The target is an L,D-TPase catalytic domain-containing protein from bacteria.

Target sequence: MYFIIVSVGKQELYLVRDAKVVHEYPVSTSKFGTGNKEGSNKTPLGLHRIVSKIGKNAKRGEIFKARRRIGKIAHSAGKAKEDLITTRILRLQGLERGVNKGTGIDSFARHIYIHGTPQEHLVGKPASHGCIRMKNSDIKALFEQVPRGTFVLITRM

Starting minibinder sequence: MTLVEALMYKFYKIFKAGGNKEGIEFYEEAAGKNLNVEEFAEFLKELVKIYEEQERRIEAEERR

The two are predicted to dock like this:
């Protein structure tokens, strides 16, 4: 059984199998900190689950808009580029009623993902608007290993 | 084992918030034991089953 732990404090994602860390990946979470409120642009805390895996056959660096492939490759991120979503998407659902599940604080309704980014040089420090960003090769590897339904714990530590 | 323990504790908090006596008792029975890796993995699988049963019950009640 796999589960995922995201350490906001360390900007790392741990893939755990059978109670052992089997992979460790740098991530980028929100530059605005942690928080569950809709519209806050903060990375939500607590227990989540992967409910959708999107982009199985997408090319490395392929751009998504509204969870759809648009047939373009992001080869580099310009300094003025928005927070592009590339390569793979793991869509999260909050599991803690009144914390990250429910009106105004719902991680799924807020579109919180683990996804690829063309801004790979920023991975390892806070730079997103709420989502968890990974290097394109890392999100592809993670996507291939974990099934839908995998738990994701997002923690400050 | 700190990461696995943090995850198991999250399930415990969810069970307490939902009044899930089975989940609470199952977690507390294991509290204070020195579980090996295989025992932690099996314990986590059972926590997940109890959680899923809780969610099915809540969803059924909300459909009333």

All structures here were modelled, and every effect on binding is a prediction drawn from them, not a measurement.

The first variant combined the binder mutations L3→P and V37→P, and it ranked far below the starting design. L3, in helix 1, had rested against I5 and Y14 on the target's strands, while V37, in helix 3, only grazed the target's D18 and A19. The variant could not be placed reliably on the target. Proline lacks a backbone NH and can distort a helix, but neither mutation could be blamed individually.

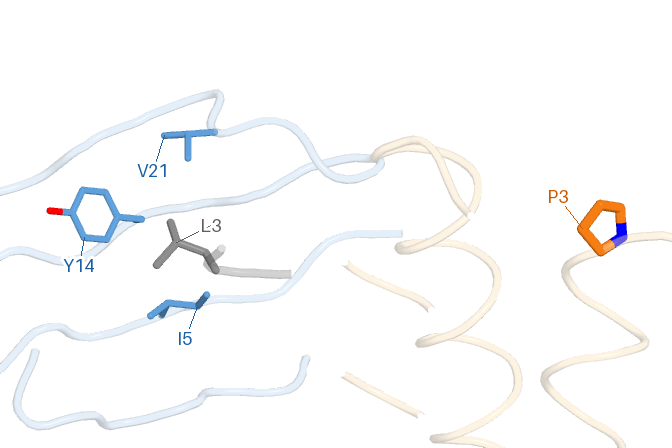
L3→P overlaid on the earlier pose near target I5, Y14 and V21, with the old side chain in gray, the new one in orange and target residues in blue. Dashes in these pictures mark polar contacts in a single prediction; a bond that most other predictions lack is treated as absent in the text.

F11→A together with E52→L was strongly disfavored by the calculation. The F11 ring in helix 1 had lain against the target's L47 and F151, and E52 in helix 3 had formed a salt bridge with the target's R49. No dependable binding mode remained. Alanine cannot fill the space of a ring and leucine cannot pair with a charge, so either loss may have mattered.

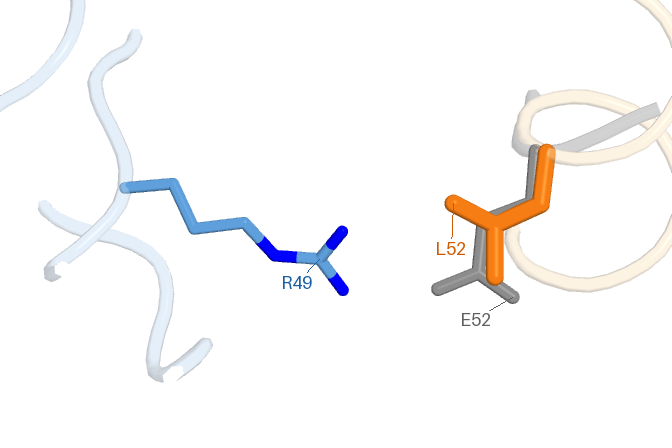
E52→L overlaid on the earlier pose, beside target R49.

V4→R was predicted to be tolerated, ranking about level with the starting design, which remained the current lead. Valine in helix 1 had touched the target's F3 and A19, and arginine kept only the A19 contact. This suggested an edge position, where a long side chain can lie along the surface and leave its charge in water.

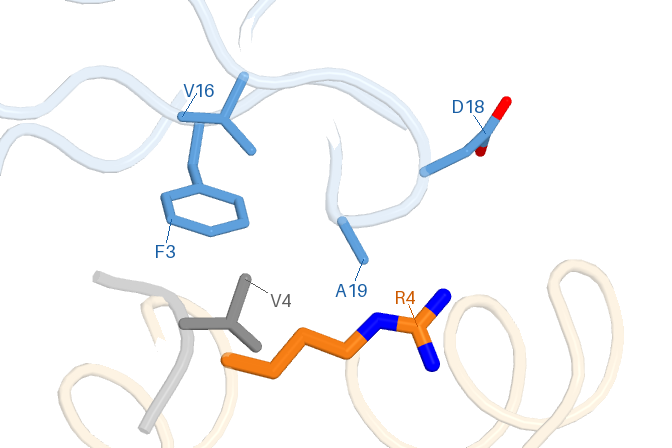
V4→R with target F3, V16, D18 and A19.

With L44→Q, the modelled interface deteriorated. Leucine in helix 3 had been seated against the target's M1 and F3, whereas the glutamine variant had no well-defined position on the target. The two side chains are similar in size, so the likely cost was bringing a polar amide onto a hydrophobic surface.

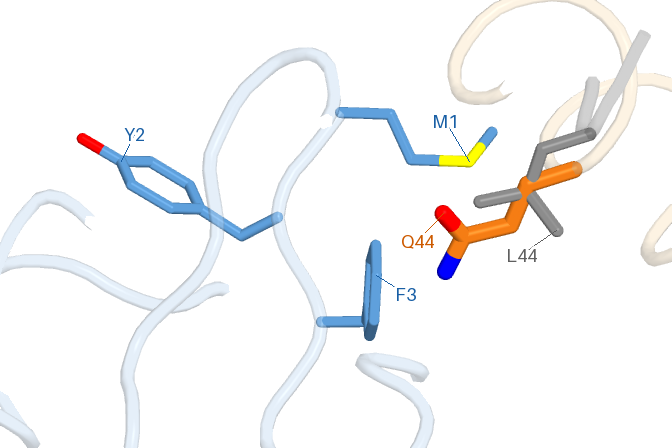
L44→Q overlaid on the earlier pose, with target M1, Y2 and F3.

E55→K was predicted to weaken binding sharply. The glutamate in helix 3 had formed salt bridges with R97 and K101 in a target loop, and after the charge reversal the binder's placement became uncertain. Lysine presumably replaced attraction with repulsion at this positive patch.

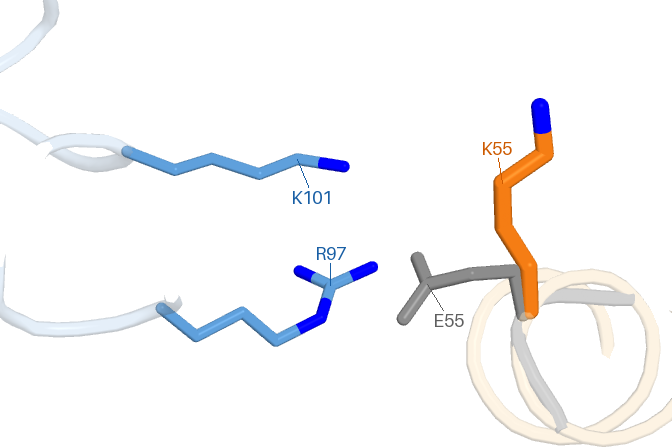
E55→K overlaid on the earlier pose, near target R97 and K101.

The pair I14→V and E62→R ranked much lower than the current lead. I14 in helix 1 had leaned on the target's E96, and E62, near the end of helix 3, had paired with the target's R97. The model gave no trustworthy arrangement of the complex. One mutation shortened a packing side chain and the other reversed a charge, and this variant could not separate their effects.

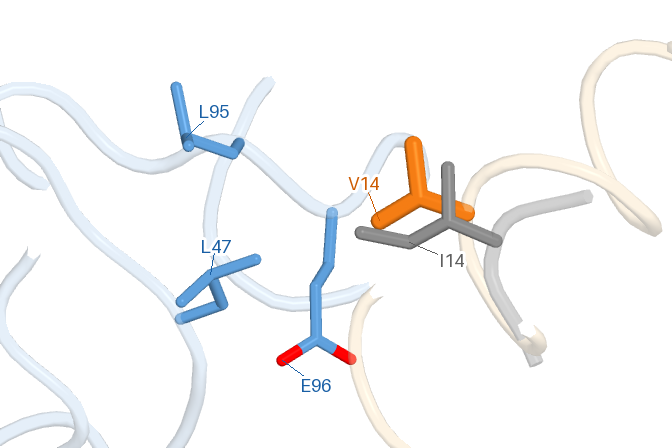
I14→V with target L47, L95 and E96.

The calculation heavily disfavored F11→Y. Phenylalanine had fitted against the target's L47 and F151, but with tyrosine the binder found no convincing fit. Since the only addition was a hydroxyl, this hydrophobic site probably had no room for it or no hydrogen-bond partner to offer.

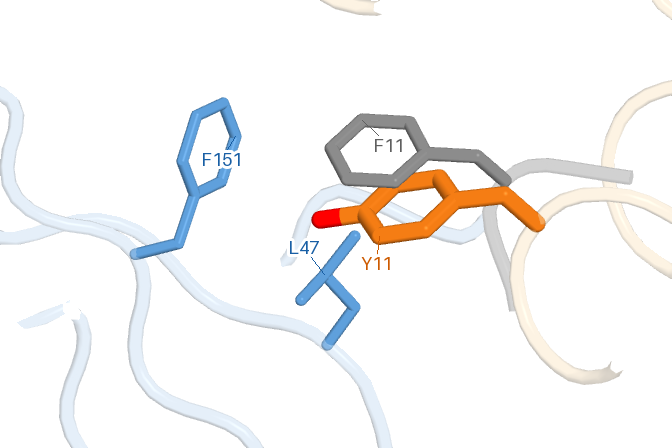
F11→Y overlaid on the earlier pose, with target L47 and F151.

Y51→E was predicted to be highly damaging. The tyrosine in helix 3 had covered the target's L95, and the variant's binding mode was left unresolved. Although the target has positive residues in the same loop, an acid apparently could not stand in for a broad ring against leucine.

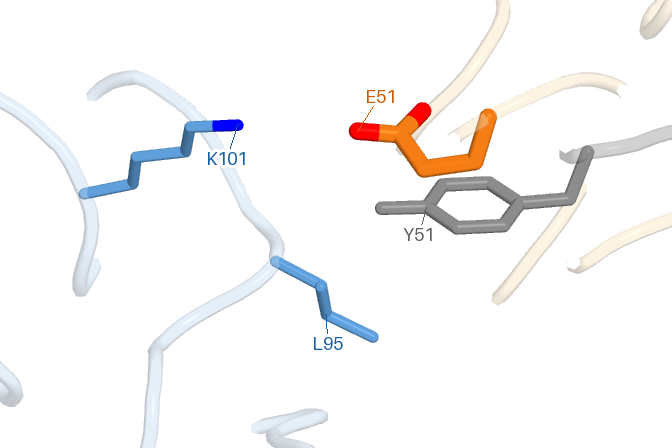
Y51→E with target L95 and K101.

Y51→R, at the same position, ranked far lower as well. Again the complex could not be modelled reliably once the ring over the target's L95 was gone. With both charges faring badly, the simplest inference was that this site depended on aromatic or hydrophobic packing.

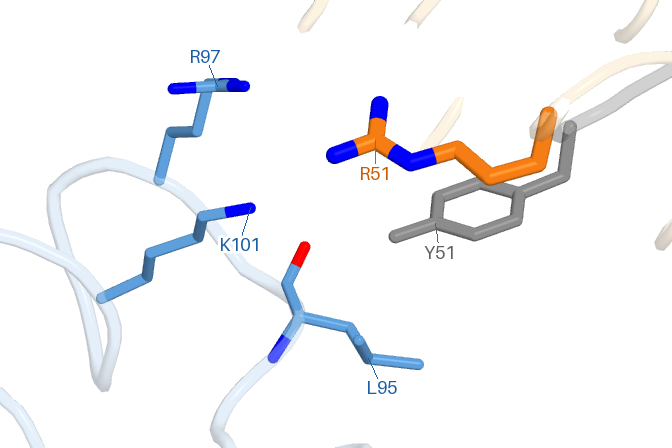
Y51→R overlaid on the earlier pose, with target L95, R97 and K101.

Combining L3→D with V48→M made the modelled interface deteriorate severely. L3 had contacted the target's I5 and Y14, and V48 in helix 3 had sat against the target's M1 and F151. No clear placement emerged for the variant. Aspartate may have put a charge on a nonpolar surface, or the longer methionine may have crowded its neighbors, but their contributions were not separated.

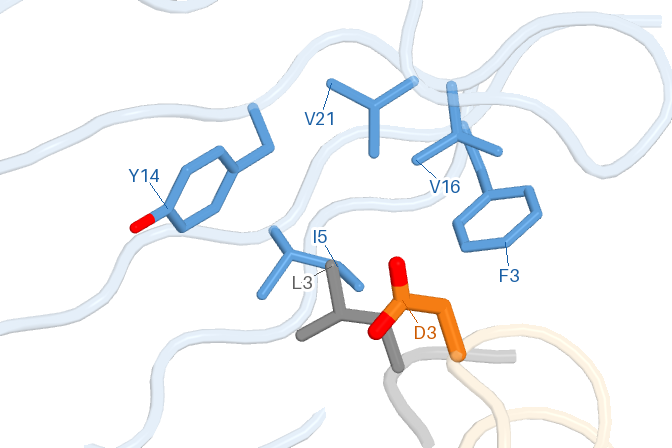
L3→D with target F3, I5, Y14, V16 and V21.

K10→E was predicted to strengthen binding greatly, and this variant became the current lead. Lysine in helix 1 had touched the target's E96 and L153 and formed a salt bridge with E96. Glutamate still touched both and added the target's L47, but it placed a negative charge close to E96, so local charge pairing did not explain the gain.

The surrounding contacts also shifted. The binder's L7 reached the target's L153, and its F11 and V48 reached the target's F3. Meanwhile V4 lost the target's F3, L44 lost the target's M1, and E55 lost its salt bridge to the target's K101. The shorter side chain may have let the helices settle better on the hydrophobic strands, outweighing the lost ion pairs.

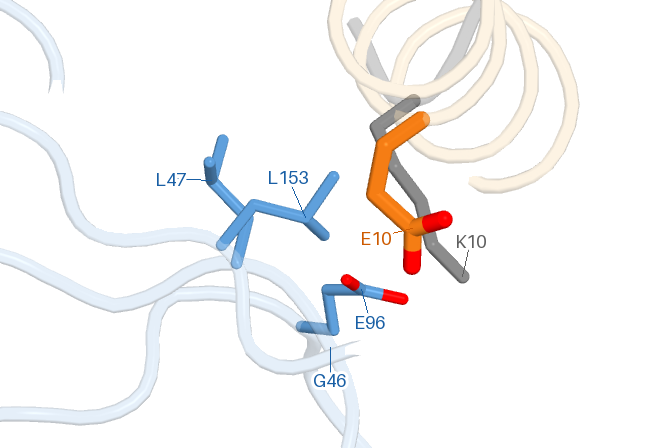
K10→E with target G46, L47, E96 and L153.

A41→R with E55→Y ranked far below the new lead. At position 41 in helix 3, arginine touched the target's D18 as alanine had, without forming a salt bridge. Tyrosine at 55 gave up the salt bridge to the target's R97 and only brushed its R49, Q93 and K101. That loss agreed with the E55→K result, though the bulk of R41 could also have contributed.

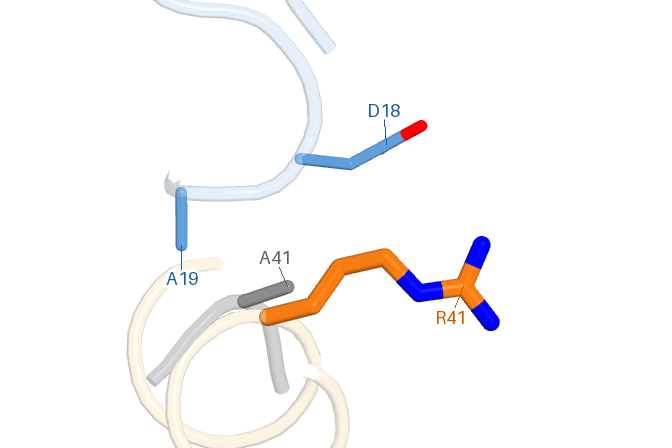
A41→R with target D18 and A19.

F40→Q was strongly disfavored by the calculation. Phenylalanine in helix 3 had made only marginal contact with the target's A19. The variant bound in a different modelled orientation, with Q40 lightly touching the target's I5, L153 and T155. The ring may have influenced how the binder's own helices fitted together, since its direct contact seemed too small to account for the change.

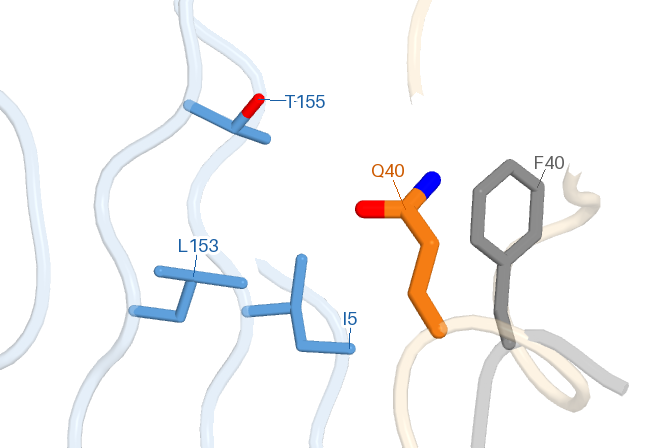
F40→Q with the earlier binder overlaid on the new pose, near target I5, L153 and T155.

E25→K was predicted to weaken binding substantially. Neither residue at this helix 2 position made lasting contact with the target, yet the binder's Y51 lost its contact with the target's L95. An indirect effect on the binder's shape or charge was possible, but the contacts did not establish a cause.

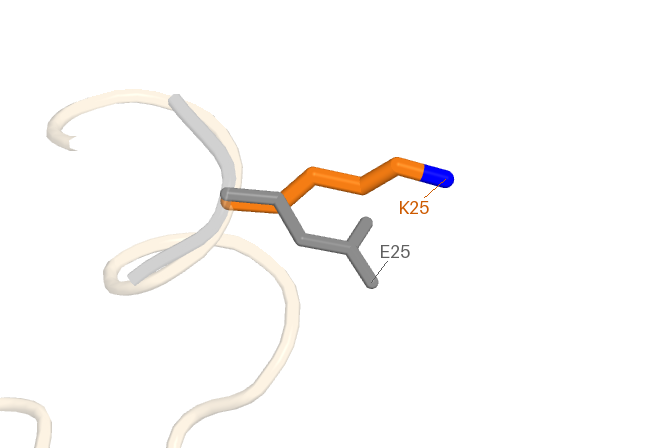
E25→K, with no target residue close enough to be drawn.

E10→W ranked much lower than the current lead. Tryptophan kept glutamate's contacts with the target's L47, E96 and L153, added its G46, and replaced the like-charge approach to E96 with a hydrogen bond. Those contacts looked attractive and did not explain the drop. Lysine and tryptophan are both larger than glutamate, so a size limit was one possible reading.

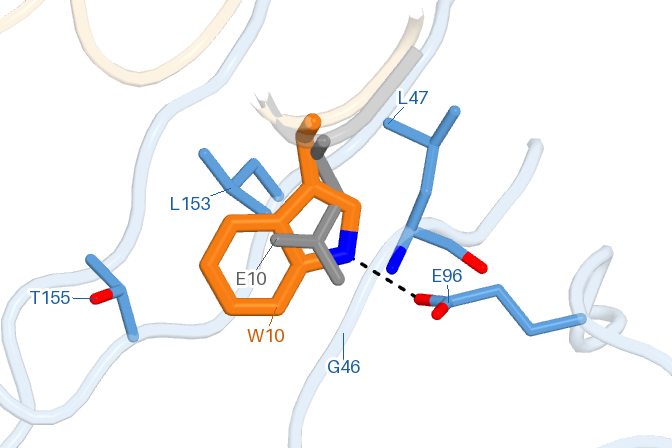
E10→W with target G46, L47, E96, L153 and T155.

E62→R on its own was predicted to be tolerated, and the current lead stayed in place. Arginine gave up the salt bridge to the target's R97 and made no persistent contact, while Y51 lost touch with the target's L95. The pairing at this helix end therefore seemed dispensable. This cast suspicion on I14→V in the earlier double mutant, although that variant had lacked K10→E.

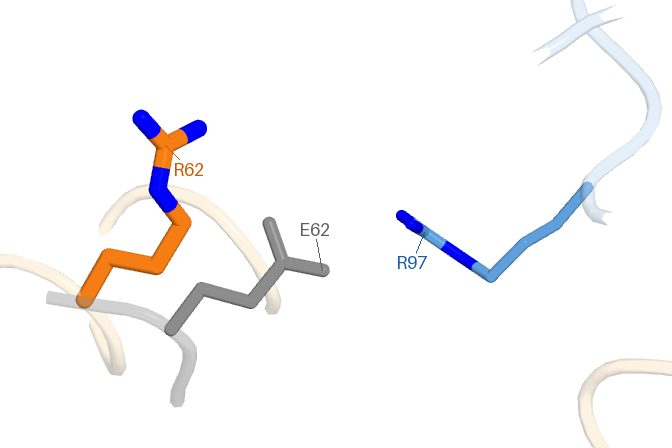
E62→R beside target R97.

F40→Q together with L47→A, both in the binder's helix 3, was predicted to be advantageous, and the pair joined K10→E in the current lead. Q40 only skimmed the target's A19, as phenylalanine had, and neither leucine nor alanine at 47 engaged the target consistently. Elsewhere, L7 gained the target's I5, E55 recovered its salt bridge to the target's K101, and V48 lost the target's M1.

Because F40→Q alone had ranked far lower, L47→A evidently changed its effect, perhaps by letting the binder's helices repack. L47→A was never tried alone, so the gain belonged to the combination.

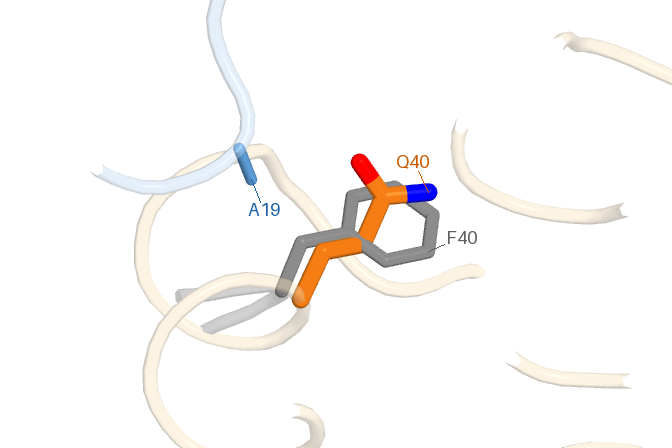
F40→Q near target A19.

I58→Y left the ranking essentially unchanged and was not carried forward. Both isoleucine and tyrosine at this helix 3 position lay against the target's R97. An arginine side chain can accommodate either an aliphatic or an aromatic neighbor, which may be why the ring brought no clear benefit.

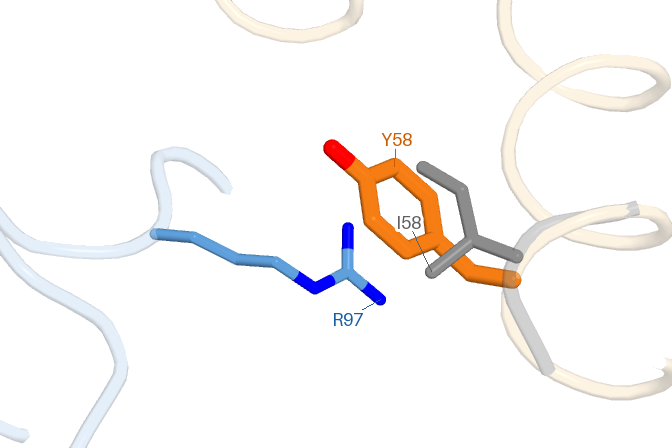
I58→Y beside target R97.

The best design overall carried K10→E, F40→Q and L47→A. It ranked far above the starting design, and its interface was predicted with confidence.

Final sequence: MTLVEALMYEFYKIFKAGGNKEGIEFYEEAAGKNLNVEEQAEFLKEAVKIYEEQERRIEAEERR

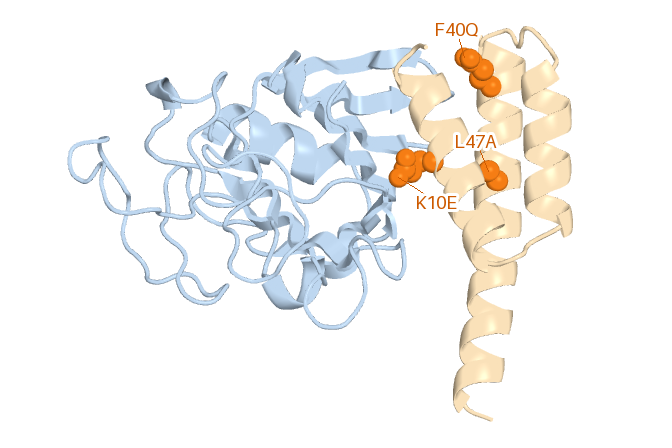
The final complex, with the target in pale blue, the binder in pale orange and side chains that differ from the start as orange spheres.

Against this target, the predictions favored a hydrophobic center presented by helices 1 and 3. Single mutations supported phenylalanine at binder position 11 against the target's F3, L47 and F151, leucine at 44 against its F3, and tyrosine at 51 against its L95 and F151. The binder's L3, L7, I14 and V48 completed this surface, though none was tested alone.

At the border, the predictions favored glutamate at 55, facing the target's R97 and K101, and glutamate over lysine or tryptophan at 10, despite the target's nearby E96. E52 paired with the target's R49, but its own importance was not isolated. Positions 4, 58 and 62 each tolerated the substitution tried alone there.

The calculations argued against adding a hydroxyl at 11, an amide at 44, either charge at 51, or lysine at 55. Positions with little or no target contact also needed care: E25→K was disfavored, and glutamine at 40 was favored only alongside alanine at binder position 47.